Side-chain replacements in an antibody Fv modelled against a DUF3060 protein

The target was a DUF3060 domain-containing protein from Mycolicibacterium.

Target sequence: MVAGLLTVPLAVGAPHAAAVNDDTHIVGTGVTQTLDCHGGTLFVNGSGNNITAFGTCWAVTVQGSSNTVIADTIINDVTAYGFNQTVIFHNGDPALIDVGHQLGLGNRLNKIP

Starting Fv, numbered sequentially along each chain: VH: QVQLQESGAEVMKPGASVKISCKATGYTVSDYFMEWVKQRPGHGLEWIGEIYIPNGFIYYNEKFKGKATFTADTSSNTAYMQLSSLTSEDSAVYYCAREDLAIDYWGQGTTLTVSS VL: DIELTQSPATLSVTPGDSVSLSCRASQSIGNNLHWYQQKSHESPRLLIKYADLLESGIPSRFSGSGSGTDFTLSINSVETEDFGMYFCQQSYYGPLTFGGGTKLEIK

This is the structural model for those sequences.
Amino acid sequence: MVAGLLTVPLAVGAPHAAAVNDDTHIVGTGVTQTLDCHGGTLFVNGSGNNITAFGTCWAVTVQGSSNTVIADTIINDVTAYGFNQTVIFHNGDPALIDVGHQLGLGNRLNKIP
Amino acid sequence: QVQLQESGAEVMKPGASVKISCKATGYTVSDYFMEWVKQRPGHGLEWIGEIYIPNGFIYYNEKFKGKATFTADTSSNTAYMQLSSLTSEDSAVYYCAREDLAIDYWGQGTTLTVSS
Amino acid sequence: DIELTQSPATLSVTPGDSVSLSCRASQSIGNNLHWYQQKSHESPRLLIKYADLLESGIPSRFSGSGSGTDFTLSINSVETEDFGMYFCQQSYYGPLTFGGGTKLEIK
């Protein structure tokens, strides 16, 4: 057994974390997608997109109108620009930042454990 | 013109199940969250849970887990709530309601009476 | 769960009076507070969303204010059609919860 083969079991977590911690960007109109954030930030830009994010997201940022994100775990923050956005999550205690609130530009940002 | 039309009043025996329908007209049921709410005299309004069809999202208030089941039929533009193992505590008026950031349209309510 | 406490439980007034109804949340909910009217034997009706935004078709004598934990529904010059129950509701943190209601009744 080469020393590299001996380290393969120890690298199972490390290569995954390094390779998949990049942010995820959804740009579109009416996109329906299920994804894993892999510990990164989910960005959703557009209108009428419906995203289901399993696993752990560092953060979720939505911009545009009428986007819906249903996430499992969000760690740091949920930030909404624009209006008619919905972000629901089950776990975590992120800061909830509704930038688009004024003049009827409401967004739904809530934890439903 | 948005409307939510619920099925008619029901009188049921304990232990039975009932399925309340909520037909949407004037909009597509899959475009919005659908809320279900229970109202009893002396207990006010209680949120049962919600369904959002595009994501397959269904969430039940813990109080109603095992009691309520949400389904929908997009071809008939109709949402459903089934209540199982009925008891007298289930006697109430039940509303379906559309959520568009706030609950902006309510069904007319379905009166359920559970009696021996 | 976020508890919403409405006061007073009953408010007796004469048509033409101006009134304020209170809703207090057990923790900060930002502006995620909505107001509903329910008349006897009717479904609730949305009046105010996001604390202060008047719903389309609701008379301008209704207004809302507040943020954080303290919210107020105001009715300027109460009309006979305004008597009934008023509920606040929060959508900030699940489960969604309603206040216990304020009954507005004729004096």

All structures and changes in binding were predicted by computation, and none was confirmed by measurement.

The first variant combined VH E99D with VL G94S. Glu99 had formed a salt bridge with target Arg108, and Gly94 a backbone hydrogen bond with target Lys111. In the prediction, the pair seemed to diminish affinity greatly, and the starting design remained the baseline. No reliable complex emerged. Serine may have disfavored a backbone shape open to glycine, although the shorter acid could also have contributed.

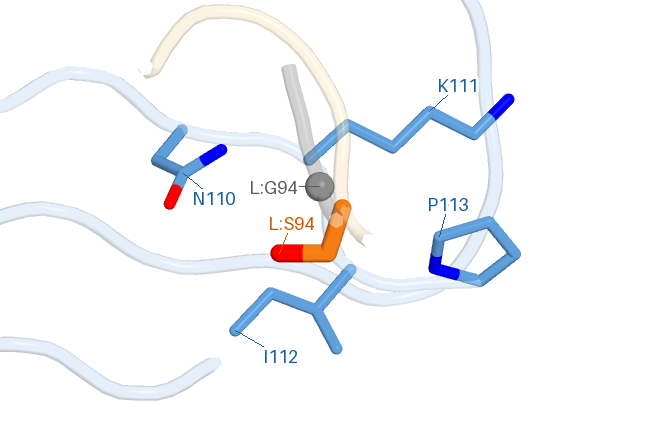
VL G94S near target Asn110, Lys111, Ile112 and Pro113, with the old side chain gray, the new one orange and target residues blue. These views use one predicted model apiece and draw its polar contacts as dashes; the description keeps to bonds found in a majority of the models.

VH E50I and VL Y93L replaced a second salt-bridge partner of target Arg108 and a ring that lay against target Lys111. Their predicted effect on binding was a large reduction, and both were dropped. The Fv could not be placed with confidence. Isoleucine cannot balance the charge of arginine, which made the lost acid a plausible cause.

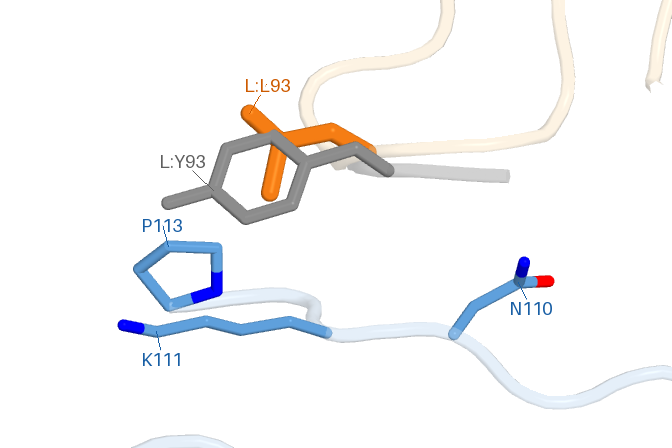
VL Y93L near target Asn110, Lys111 and Pro113.

VH F33P was paired with VL L53R. Phe33 had covered target Thr68, Thr86 and Ile88, while Leu53 had rested on target Gly104. Swapped into the baseline, these changes severely impaired modelled binding and were discarded. No dependable binding mode was found. Proline removes a broad ring and constrains the backbone, and arginine brings charge to a nonpolar contact, so either could have been responsible.

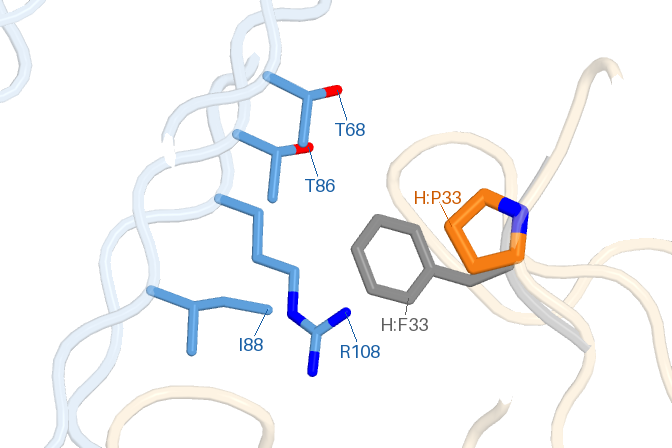
VH F33P, superposed on the baseline pose, near target Thr68, Thr86, Ile88 and Arg108.

VH L101T and VL Y93E altered a leucine that touched target Asn84, Gly106 and Asn107, and the tyrosine beside target Lys111. When they were introduced, predicted binding improved, and this variant became the baseline. Thr101 kept the leucine's contacts and added target Arg108, while Glu93 lay against target Lys111 and Pro113. VL Asp52 gained a hydrogen bond to target His101, against which VL Asn31 no longer packed. A small polar residue probably suited the polar patch, and an acid may have complemented the lysine, though no salt bridge appeared.

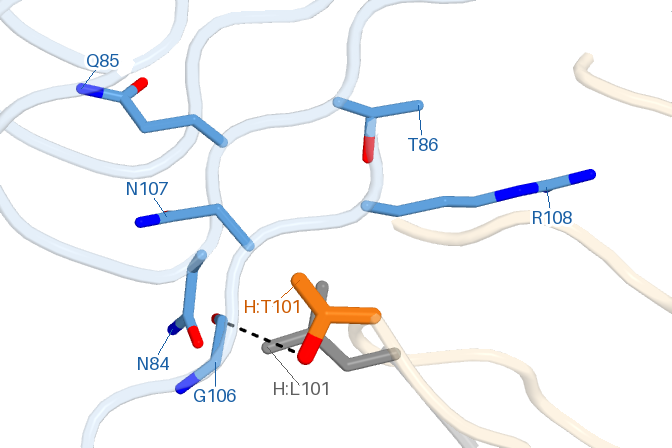
VH L101T near target Asn84, Gln85, Thr86, Gly106, Asn107 and Arg108.

Another variant carried VH N55D, VH Y59N and VL Y92D. Asn55 had hydrogen-bonded to target Thr52 and the Ile51 backbone and touched target Ile70. Tyr59 had contacted target Ile112 and the Pro113 backbone, and Tyr92 had packed on target Leu96 and made a backbone bond with target Lys111. The replacements rendered the Fv far less potent at binding in the model and were not retained. No credible complex formed, perhaps because two rings covering hydrophobic residues had given way to short polar groups.

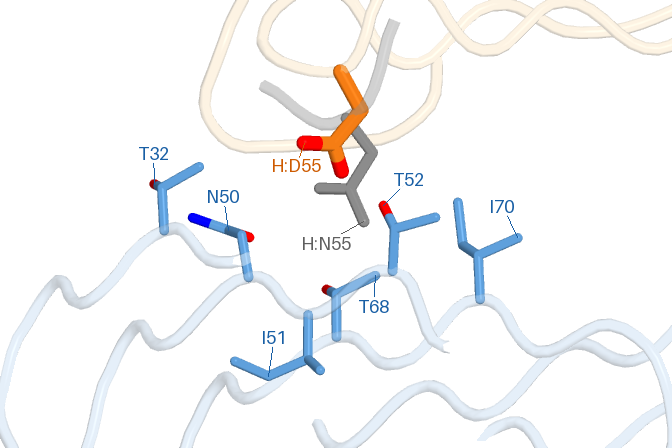
VH N55D, superposed on the baseline pose, near target Thr32, Asn50, Ile51, Thr52, Thr68 and Ile70.

VH T101Q was tested with VL S91N. Thr101 had touched target Asn84 and Gly106 through Arg108, whereas Ser91 had only grazed target Leu109 and Asn110. The pair seemed to lower computed affinity, so the baseline stood. Gln101 packed only on target Gly106, bonding to its backbone, and the Asn91 backbone bonded to target Asn110. VL Asp52 lost its bond to target His101, and VL Tyr92 its contact with target Leu96. The new hydrogen bonds apparently did not repay the lost contacts.

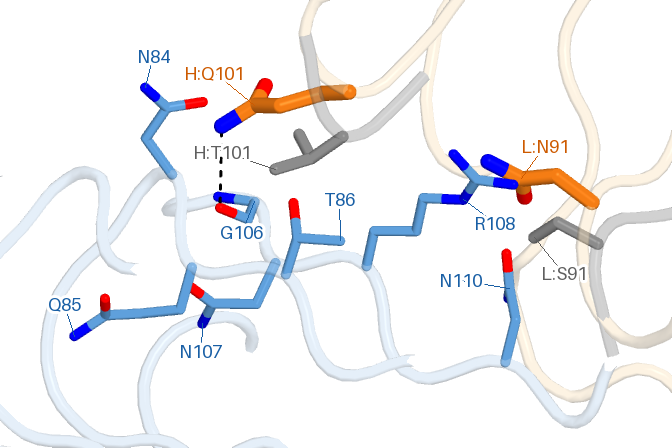
VH T101Q and VL S91N near target Asn84, Gln85, Thr86, Gly106, Asn107, Arg108 and Asn110.

VH P54K and VL L96W replaced a proline resting on target Asn50 and a leucine with no consistent target contact. Their predicted effect on binding was an improvement, and both were carried forward. Lys54 still touched target Asn50, and Trp96 reached target Arg108, Asn110 and Ile112. The large indole plausibly filled space that leucine had left empty, although its effect was not isolated. The gain came despite the loss of hydrogen bonds from VH Tyr52 to target Thr68 and from VH Asn55 to target Ile51 and Thr52.

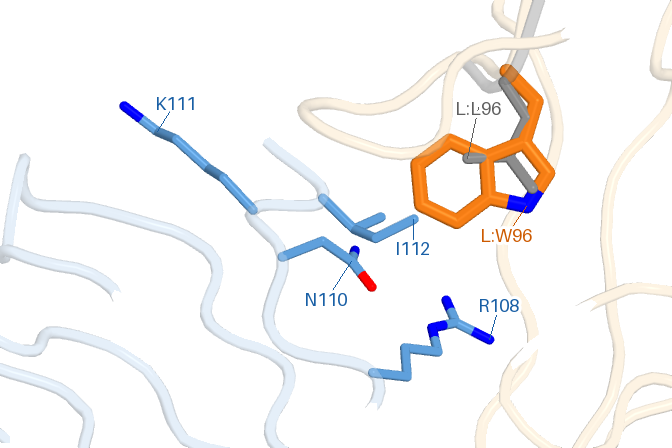
VL L96W near target Arg108, Asn110, Lys111 and Ile112.

VH Y59M, VH T101D and VL N32V were applied together. Tyr59 had lain on target Ile112, Thr101 on target Asn84 and Gly106 through Arg108, and Asn32 at the edge of target Leu109. In the baseline, these changes sharply impaired predicted binding and were rejected. The placement of the Fv was uncertain. Burying an aspartate near backbone carbonyls may have been costly, as may losing the tyrosine ring.

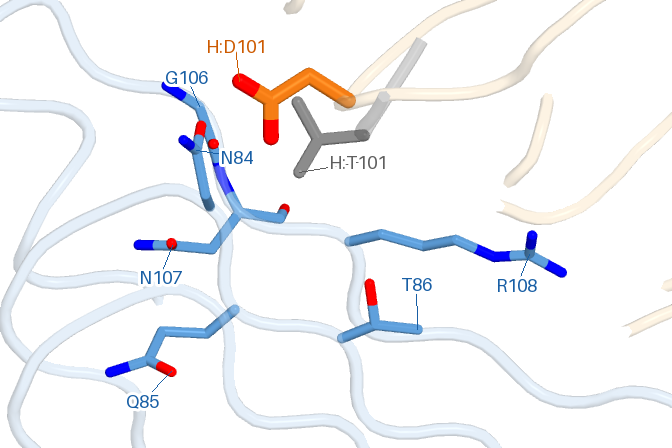
VH T101D, superposed on the baseline pose, near target Asn84, Gln85, Thr86, Gly106, Asn107 and Arg108.

VH E99D was then combined with VH D100N, at the salt bridge to target Arg108 and a marginal contact with target Asn84. When both were introduced, modelled binding was essentially unchanged, and the baseline was kept. Asp99 preserved the salt bridge, Asn100 remained peripheral, and VH Glu35 formed an additional salt bridge with target Arg108. A shorter acid thus appeared tolerable in this setting, possibly with help from Glu35.

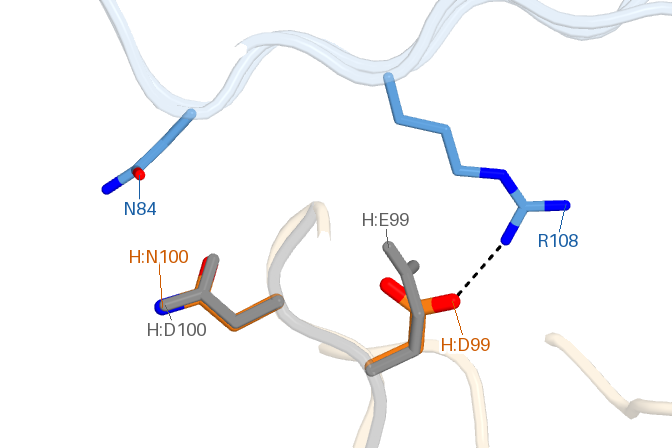
VH E99D and VH D100N near target Asn84 and Arg108.

VH E99K and VL L53V changed the same acid and a leucine that now touched target His101, Gly104 and Leu105. They rendered the Fv a much weaker predicted binder and were set aside. No trustworthy complex was obtained. Lysine would be expected to repel target Arg108, and the shorter valine may also have lost packing.

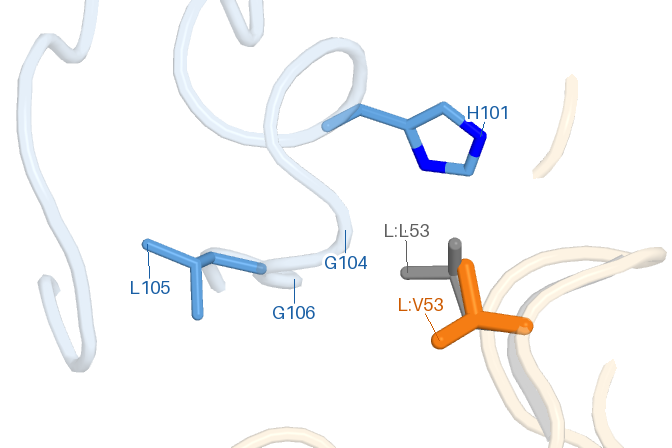
VL L53V, superposed on the baseline pose, near target His101, Gly104, Leu105 and Gly106.

VH E35L and VH D100G removed two acids that had only brushed target Arg108 and Asn84, respectively. The pair seemed to reduce predicted affinity and was not adopted. Leu35 made no stable target contact, and Gly100 skimmed target Thr86 and Arg108. VL Leu53 lost target Leu105, and VL Trp96 lost target Arg108. Glu35 may have helped to hold the arginine in place, or glycine may have loosened the loop.

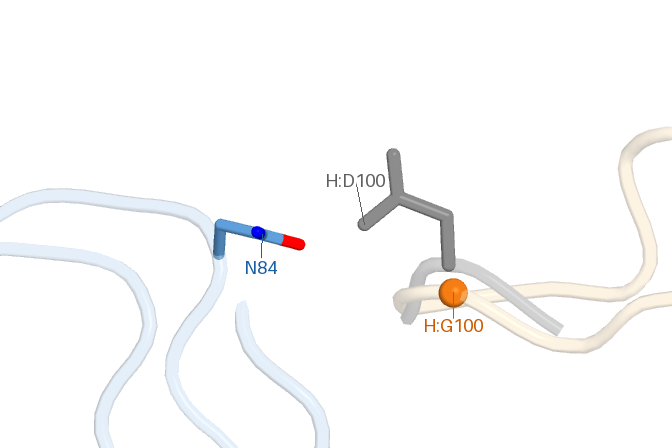
VH D100G near target Asn84.

VH D100E and VL L53M lengthened the acid near target Asn84 and replaced the leucine on target His101, Gly104 and Leu105. The computed effect on binding was a reduction, leaving the baseline in place. Glu100 packed on target Asn84, Met53 kept the leucine's partners, and VH Tyr52 regained its bond to target Thr68. However, VH Phe33 lost its packing on target Thr68, and VL Tyr50 on target Gly106 and Asn107. The longer side chains may have displaced these rings.

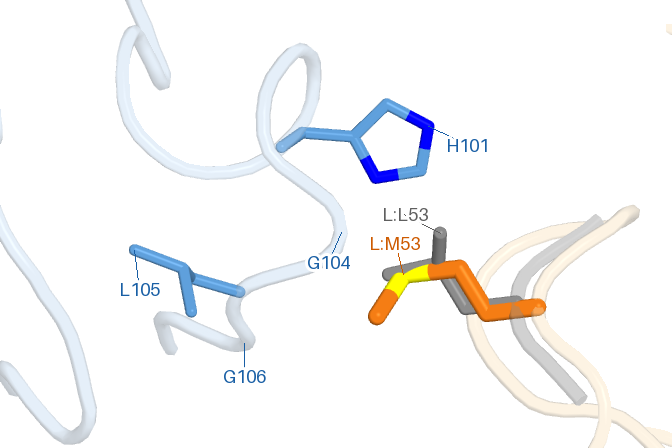
VL L53M near target His101, Gly104, Leu105 and Gly106.

VH V29L, N55S and D100N came together in one variant. Val29 had made no regular target contact, Asn55 had touched target Ile70, and Asp100 had grazed target Asn84. Swapped into the baseline, the changes boosted predicted binding, and all were retained. Leu29 stayed clear of the target, Ser55 lightly touched target Thr52 and Ile70, and Asn100 still only grazed target Asn84. These contacts did not explain the gain.

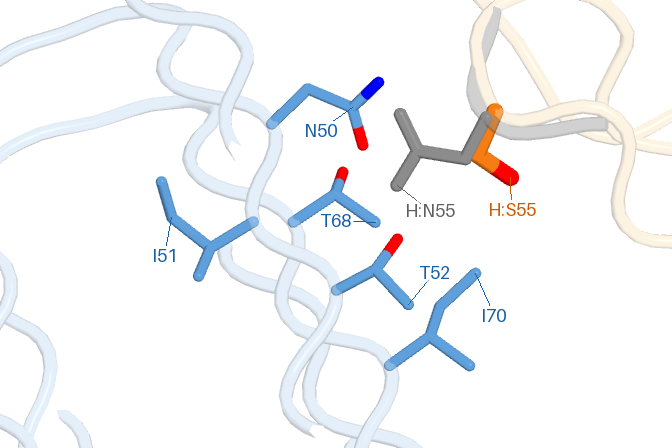
VH N55S near target Asn50, Ile51, Thr52, Thr68 and Ile70.

VH F33L and VH E99D altered the ring over target Thr68, Thr86 and Ile88 and the salt bridge to target Arg108. When they were introduced, predicted binding was greatly weakened, and neither was kept. The model gave no convincing complex. Because Asp99 had been tolerated alongside D100N, the lost ring was the likelier cause, though the two changes may have compounded each other.

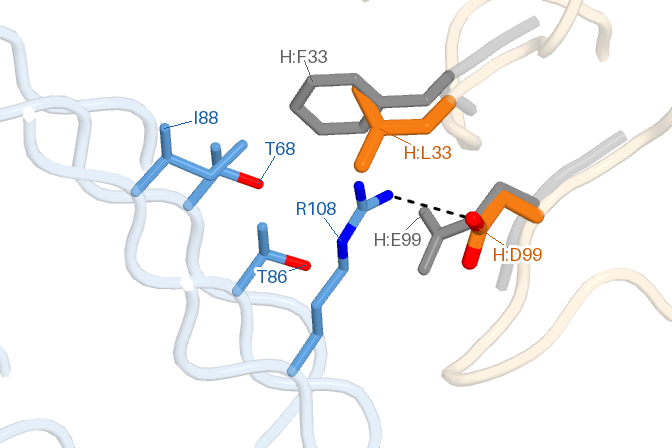
VH F33L and VH E99D near target Thr68, Thr86, Ile88 and Arg108.

VH Y52L and VL N31M replaced a tyrosine lying on target Asn50 and Thr68 and an asparagine hydrogen-bonded to target His101. They rendered the Fv more potent at binding in the model, giving a new baseline. Leu52 made only slight contact with target Thr68, and Met31 packed against target His101. VH Lys54 bonded to target Thr68, VH Phe33 exchanged target Thr68 for Arg108, and VL Trp96 gained packing on target Asn110. The smaller leucine may have let its neighbors settle, while methionine offered the histidine ring a flexible nonpolar surface.

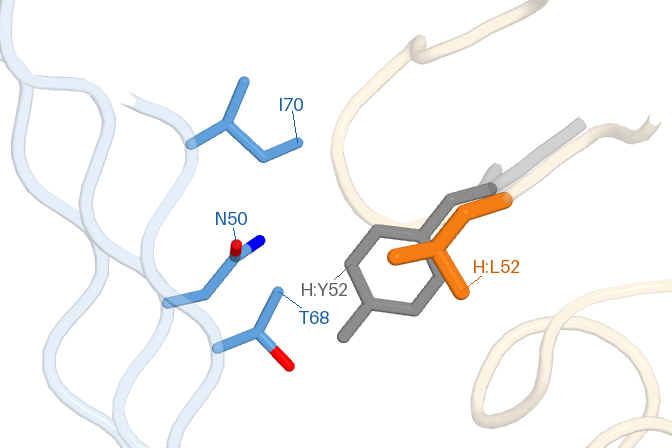
VH Y52L near target Asn50, Thr68 and Ile70.

VH Y59L and VL Y50N exchanged two tyrosines. Tyr59 had covered target Ile112, and Tyr50 had packed on target Gly106 and Asn107 and bonded to the Asn107 backbone. The pair seemed to diminish predicted affinity greatly and was dropped. Leu59 touched target Ile112 and Pro113. Asn50 kept the bond to target Asn107 and packed and bonded with target His101, but no longer covered Gly106 and Asn107. VH Lys54 lost its bond to target Thr68, and VH Thr101 packed on target Gly106 instead of Asn84 and Arg108. Losing the ring from this loop probably mattered, although Y59L could not be excluded.

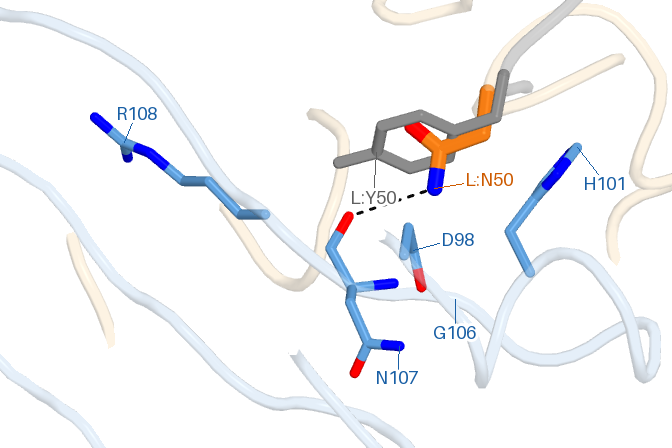
VL Y50N near target Asp98, His101, Gly106, Asn107 and Arg108.

The best design overall carried VH V29L, Y52L, P54K, N55S, D100N and L101T with VL N31M, Y93E and L96W. It had a confidently modelled interface and was predicted to bind far better than the starting Fv.

Final Fv: VH: QVQLQESGAEVMKPGASVKISCKATGYTLSDYFMEWVKQRPGHGLEWIGEILIKSGFIYYNEKFKGKATFTADTSSNTAYMQLSSLTSEDSAVYYCARENTAIDYWGQGTTLTVSS VL: DIELTQSPATLSVTPGDSVSLSCRASQSIGMNLHWYQQKSHESPRLLIKYADLLESGIPSRFSGSGSGTDFTLSINSVETEDFGMYFCQQSYEGPWTFGGGTKLEIK

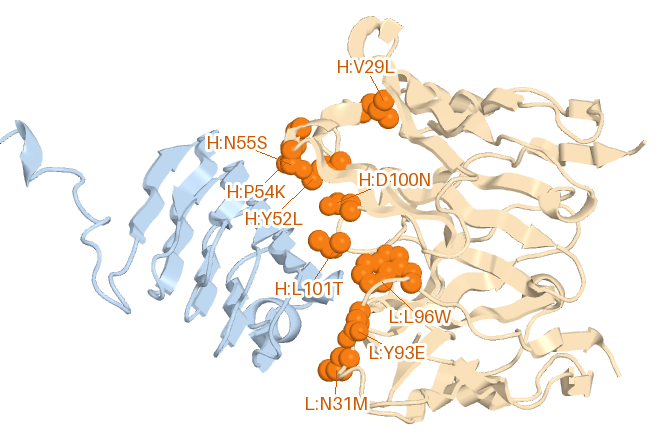
The final complex, with the target pale blue, the Fv pale orange and side chains differing from the start shown as orange spheres.

Taken together, the predictions favored acids at VH positions 50 and 99 to pair with target Arg108, with VH Glu35 nearby. They favored aromatic residues around that center: VH Phe33 on target Thr86 and Arg108, VH Phe57 and Tyr59 on target Ile112, VL Tyr50 on target Gly106 and Asn107, VL Tyr92 on target Leu96, and VL Trp96 on target Arg108, Asn110 and Ile112. The preferred design also had a small, uncharged polar residue at VH 101, glycine at VL 94 and glutamate at VL 93 beside target Lys111, and nonpolar VL Met31 and Leu53 against target His101.

Although replacements were never tested singly, the predictions argued against removing or reversing the negative charge around target Arg108, trading packing for isolated hydrogen bonds, and giving up the rings at VH 33 and 59 or VL 50 and 92. The tyrosines at VH 52 and VL 93, by contrast, appeared dispensable.